Biochemist: What are the two sequences?

Structural biologist: The target, from an NAD-dependent epimerase/dehydratase family protein of Bacilli, is: MKNILITGTNSYSRNSLSSWLTRYPDDYSIDTISLRDNAWKAKDFSYYDVVFHVAGIAHVSSDPNMEEEYYRVNRDLTIETAEKAKRDGAEQFIFMTVL

The starting binder, a nanobody, is: QVQLQESGGGLVQAGGSLRLSCAASGSTSYINLMGWYRQAPGKEREFVAGIFISDRTNYADSVKGRFTISRDNAKNTVYLQMNSLKPEDTAVYYCAVNTIAVDMFKRPEESDFNYWGQGTQVTVSS

Modelled complex:
Amino acid sequence: MKNILITGTNSYSRNSLSSWLTRYPDDYSIDTISLRDNAWKAKDFSYYDVVFHVAGIAHVSSDPNMEEEYYRVNRDLTIETAEKAKRDGAEQFIFMTVL
Amino acid sequence: QVQLQESGGGLVQAGGSLRLSCAASGSTSYINLMGWYRQAPGKEREFVAGIFISDRTNYADSVKGRFTISRDNAKNTVYLQMNSLKPEDTAVYYCAVNTIAVDMFKRPEESDFNYWGQGTQVTVSS
């Protein structure tokens, strides 16, 4: 049994991965958390063996500056989340890019 | 698709320095891990250095203290500063990246890299 936390800003991506993993309920215990607000900073990650961090591509039409900012923000979230996962004792931090 | 272009190779005297660069272009929204490998004539390709998007680094023992890897995430570019070069460092140096999924807490393995550059020659004369 592995205890898994799925992180990310996009609920579709988090829920899709969660649905796939729950096909194997004897192998995995799955929680999810949104990174869209600051609530995740107060959550204790020490229960989890693995953090799956999912990030998507930008769908910001017509403005290259907004696309660049989207990726910068999501890169910074990835780094912050990985640092917290490390401090809290997770064994793995899997950074996964989804389309 | 991602394309990688190495630059900065050349001929240098032992004790000298070179700086390699590798720019990634194409569909490069996130580059999770960037690294350098090298292959000397008649030898297997070997790991030199790797750097995750978090800036966490790993080095081969043979280059620790002499080589420094760094990355510029805004330019999707990885660098290898090579100081105190030895004739044994003579090789083709390959840039490589991971753009899909990687465990950011483990040491890079060759199978982690899904795109590779064509290589740049580094020759260190005695």

Numbering is sequential along each chain, not by antibody convention. All structures and binding effects here are computed, not measured.

Biochemist: Where does the nanobody sit?

Structural biologist: CDR3 runs along the target strand from Gln92 to Thr97. CDR1 and CDR2 lie near the neighboring helix, which carries target Tyr71 and Arg75. Each round is compared with the incumbent, the best design so far.

Biochemist: Is Ile53Arg+Ser54Leu, in CDR2, beneficial?

Structural biologist: No, it is predicted to be detrimental. Ile53 packs against target Arg75 and Phe95; arginine keeps only Phe95, perhaps repelled by Arg75. Leu54 reaches target Arg75, Thr78 and Phe95, but the pose shifts and binder Tyr30 leaves target Ala55, Tyr71 and Asn74. Either mutation could be responsible.

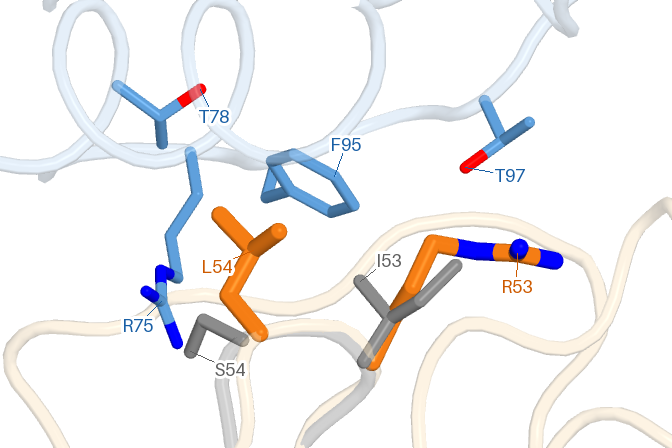
Ile53Arg+Ser54Leu near target Arg75, Thr78 and Phe95, with old side chains gray, new ones orange and target residues blue. Dashes in these pictures mark polar contacts in a single prediction; the text counts only contacts that most of the models share.

Biochemist: Is the CDR1 variant Tyr30Asn a stronger binder?

Structural biologist: No, it is predicted to be weaker. Tyrosine rests against target Ala55, Tyr71, Asn74, Phe95 and Thr97 and hydrogen-bonds to the Gly56 backbone. Asparagine only grazes Thr97, probably being too small and polar for this partly aromatic pocket.

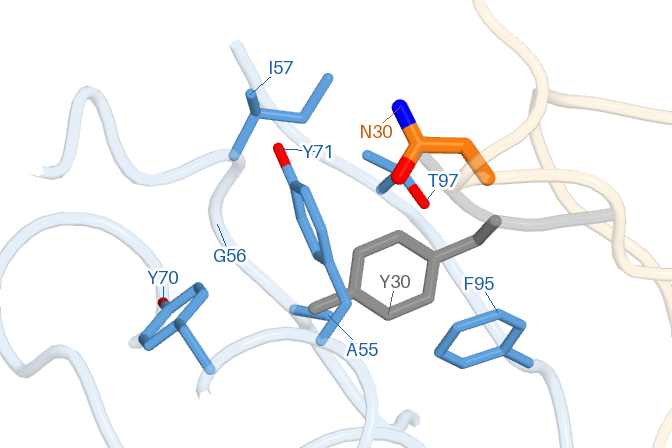
Tyr30Asn with target Ala55, Gly56, Tyr71 and Phe95.

Biochemist: With Tyr30Phe, would the complex be more or less stable?

Structural biologist: More stable, by prediction, so this becomes the incumbent. The ring gives up the Gly56 hydrogen bond and Thr97 contact, but keeps its other target partners and adds Tyr70. The pocket seems to value a nonpolar ring above the hydroxyl.

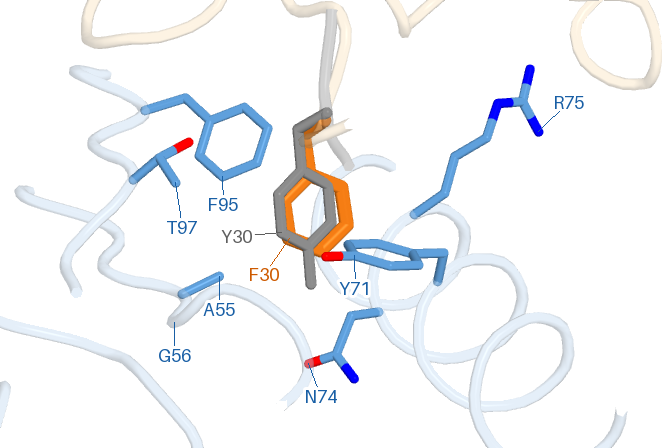
Tyr30Phe with target Gly56, Tyr71, Asn74 and Phe95.

Biochemist: Does Phe30His help engage the target?

Structural biologist: No, the predicted harm is large. Histidine abandons phenylalanine's partners and touches target Ile57 and Thr97 instead. A smaller, polar ring apparently cannot substitute.

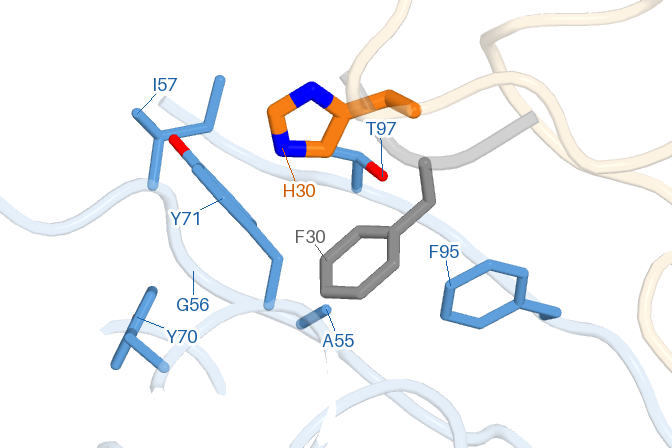
Phe30His with target Ile57, Tyr70, Tyr71 and Thr97.

Biochemist: Does Asp55Asn+Thr99Ala bind more strongly?

Structural biologist: It is expected to bind about as well, so the incumbent stays. Binder position 55, in CDR2, has no lasting contact either way, and position 99, in CDR3, only brushes target Thr97.

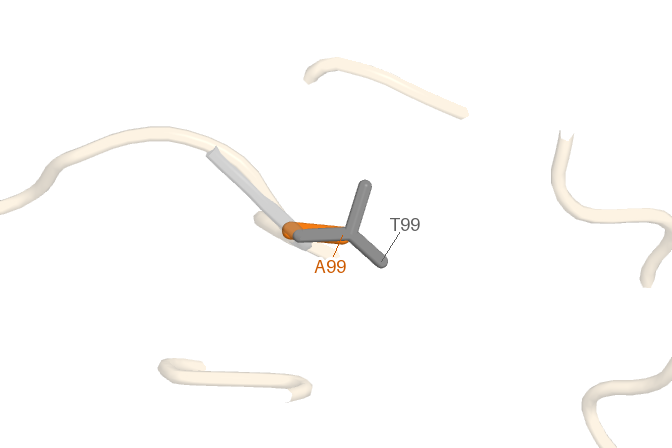
Thr99Ala, with no target residue near enough to draw.

Biochemist: How would Ile100Val, in CDR3, affect the complex?

Structural biologist: Computed stability is about equal, and it is not kept. Both residues pair with target Thr97 backbone to backbone, so the lost methyl group probably matters little.

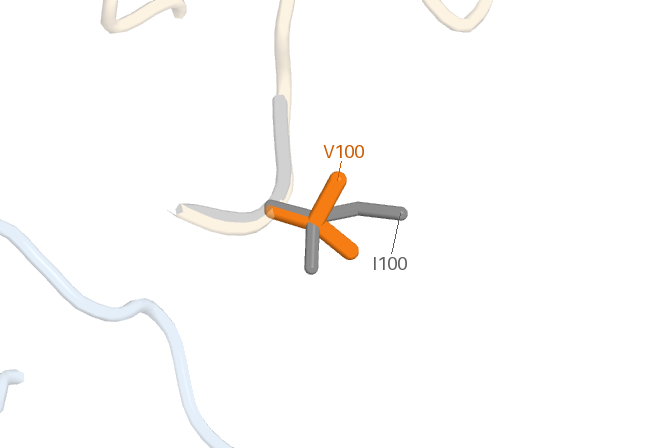
Ile100Val, with no target residue within drawing range.

Biochemist: Can Ile53Thr be regarded as beneficial?

Structural biologist: No, it is strongly detrimental in the prediction. Threonine hardly reaches target Arg75 and Phe95, and framework Asn73 of the binder also loses Arg75. Isoleucine's longer, nonpolar side chain likely fills the space between helix and strand.

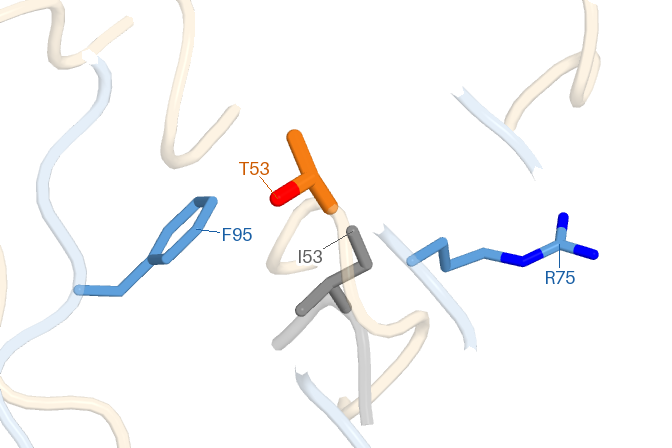
Ile53Thr with target Arg75 and Phe95.

Biochemist: Is Phe30Thr+Ile53Thr a stronger binder?

Structural biologist: No, predicted binding is weaker. Both threonines make only glancing contact, and binder Ile100 loses its backbone pairing with target Thr97. The drop is milder than for Ile53Thr alone, possibly because binder Asn32 now hydrogen-bonds to Thr97.

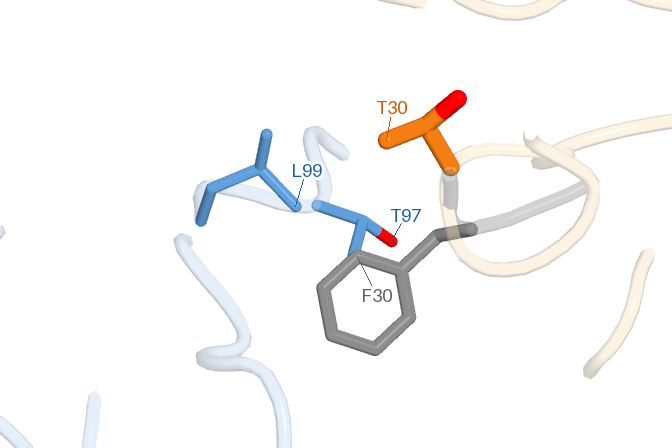
Phe30Thr with target Thr97 and Leu99.

Biochemist: Would Ile100Thr+Ala101Trp, in CDR3, stabilize the complex?

Structural biologist: Predicted stability hardly moves, so the incumbent stands. Thr100 preserves the backbone bond to target Thr97. Trp101 adds target Ile94 to alanine's contact with Met96, with no evident net gain.

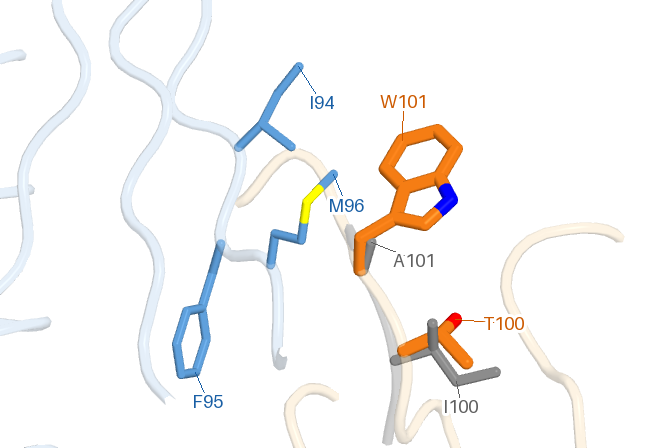
Ile100Thr+Ala101Trp with target Ile94, Phe95 and Met96.

Biochemist: Is Phe30Ser good for engagement?

Structural biologist: No, it is predicted to be very damaging. Serine holds no lasting contact, and the backbone bond from binder Ile100 to target Thr97 goes too. Binder Asn32 gains a hydrogen bond to Thr97, apparently too little to offset an empty pocket.

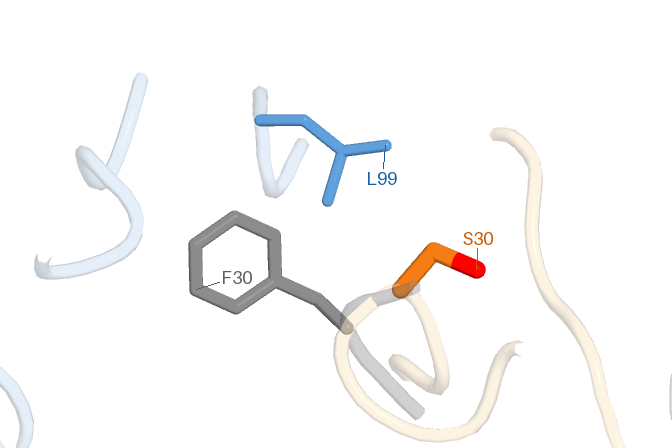
Phe30Ser with target Leu99.

Biochemist: Does Phe30Ser+Met104Val bind more tightly?

Structural biologist: No, much more weakly in the prediction. Ser30 touches only target Thr97. In CDR3, Val104 keeps methionine's backbone bond and packing with target Phe93 but loses Thr78 and Phe95. Phe30Ser alone already fares badly, so valine's share is unclear.

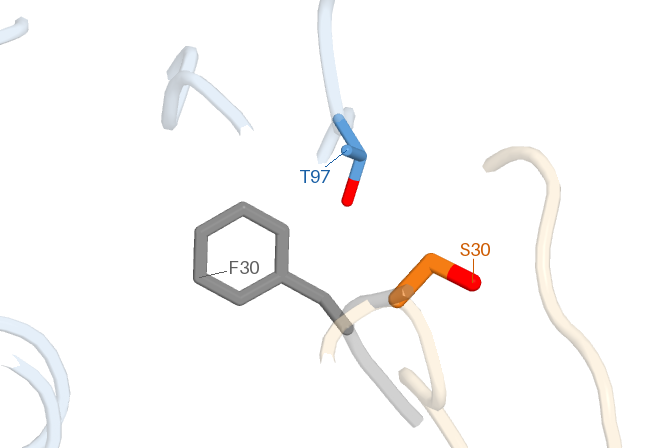
Phe30Ser with target Thr97.

Biochemist: With Ser29Gly+Asn32Ile, in CDR1, is the complex more or less stable?

Structural biologist: It is predicted to be more stable, and both mutations join Phe30 in the incumbent. Serine rests on target Ile57, which glycine merely skims. Ile32 keeps asparagine's contact with target Phe95 and adds Thr97. Nonpolar packing or a more flexible loop could explain the gain; neither mutation is tested alone.

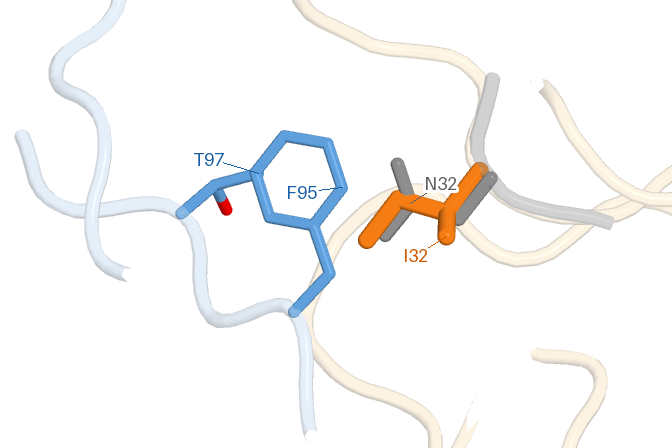
Asn32Ile with target Phe95 and Thr97.

Biochemist: Is Gly29Met+Val102Ile beneficial?

Structural biologist: No, the computed loss is large. Met29 only grazes target Tyr71, while Ile102, in CDR3, retains valine's backbone bond to target Phe95. Binder Phe30 loses target Tyr70 and Thr97, and binder Ile53 loses Phe95. Extra bulk at either site may displace these neighbors.

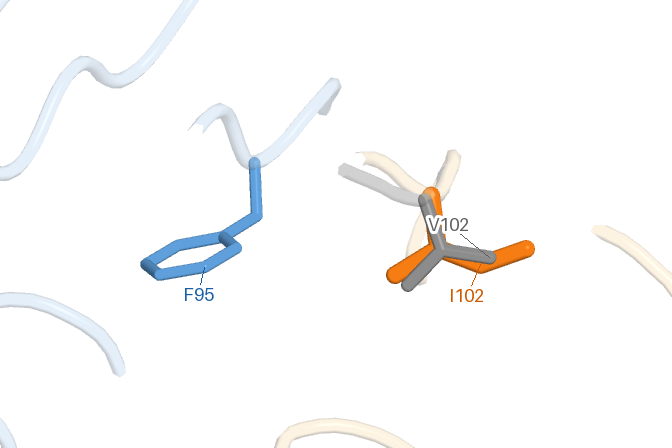
Val102Ile with target Phe95.

Biochemist: Is Gly29Leu+Phe105Leu a stronger binder?

Structural biologist: No, it is expected to be far weaker. In CDR3, Phe105 nestles among target Ala82, Ala85, Lys86, Ala90, Gln92 and Phe93; leucine loses the alanines. Leu29 meets target Ile57, but binder Phe30 again loses Tyr70 and Thr97. Either mutation, or both, may be at fault.

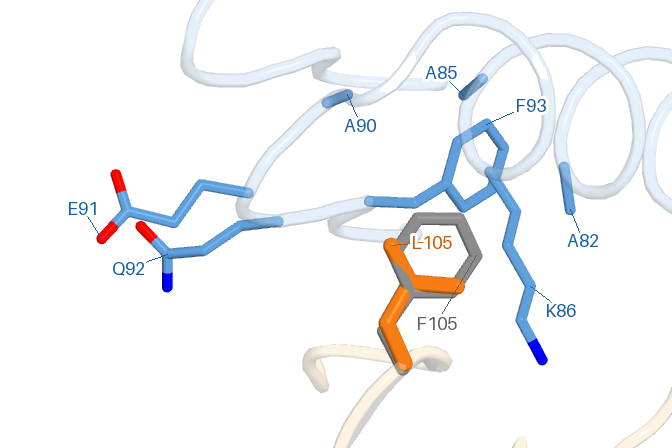
Phe105Leu with target Ala82, Ala85, Lys86, Ala90 and Phe93.

Biochemist: Would Thr99His change the complex's stability?

Structural biologist: It is modelled as about equally stable, and is not adopted. Either residue hydrogen-bonds to target Thr97 through its own backbone, which presumably makes the side chain secondary.

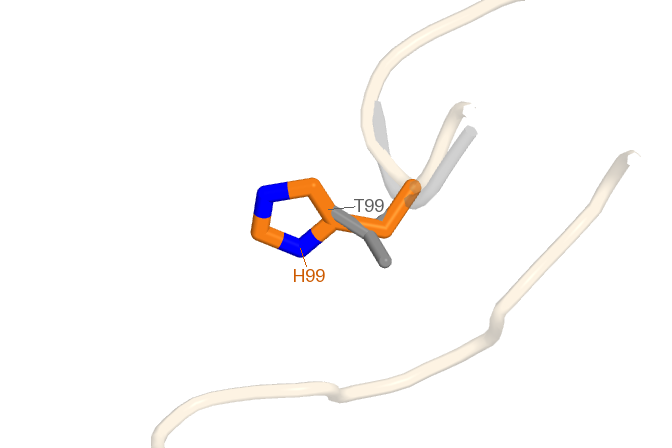
Thr99His, with no target residue close enough to show.

Biochemist: Is Phe30Ser beneficial now that Gly29 and Ile32 are present?

Structural biologist: No, it remains severely detrimental by prediction. Phenylalanine's packing against target Ala55, Tyr70, Tyr71, Asn74, Phe95 and Thr97 dwindles to a light touch on Thr97. The altered loop still seems to need its ring.

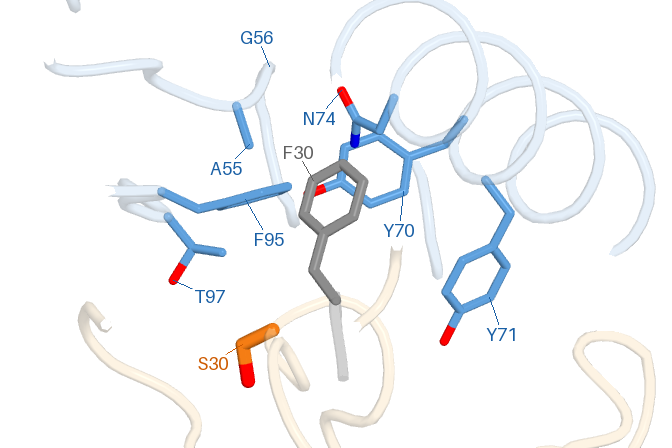
Phe30Ser with target Ala55, Tyr70, Tyr71, Phe95 and Thr97.

Biochemist: Which design is best overall?

Structural biologist: The one carrying Ser29Gly+Tyr30Phe+Asn32Ile, which has a confidently modelled interface and is predicted to bind better than the start: QVQLQESGGGLVQAGGSLRLSCAASGSTGFIILMGWYRQAPGKEREFVAGIFISDRTNYADSVKGRFTISRDNAKNTVYLQMNSLKPEDTAVYYCAVNTIAVDMFKRPEESDFNYWGQGTQVTVSS

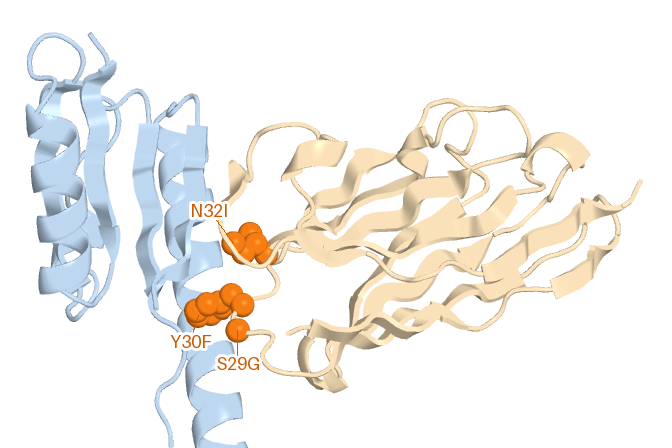
The final complex, with the target pale blue, the binder pale orange and side chains that differ from the start as orange spheres.

Biochemist: What does this target want from a binder?

Structural biologist: The predictions favor nonpolar side chains gathered around target Phe95. Binder position 30 does best with phenylalanine, which also reaches target Tyr70 and Tyr71, and position 53 with isoleucine against target Arg75 and Phe95. Ile32 is favored together with Gly29.

CDR3 pairs with the target strand through the backbones of binder residues 100, 102 and 104, while Asp103 hydrogen-bonds to target Gln92. Binder Met104 and Phe105 pack between strand and helix and look worth keeping, though neither is changed alone. Binder positions 55 and 99 to 101 tolerate the substitutions tried.

The predictions disfavor small or polar residues at binder position 30 and threonine at 53. Arginine at 53 and bulk at 29 also look risky, though that evidence comes only from paired mutations.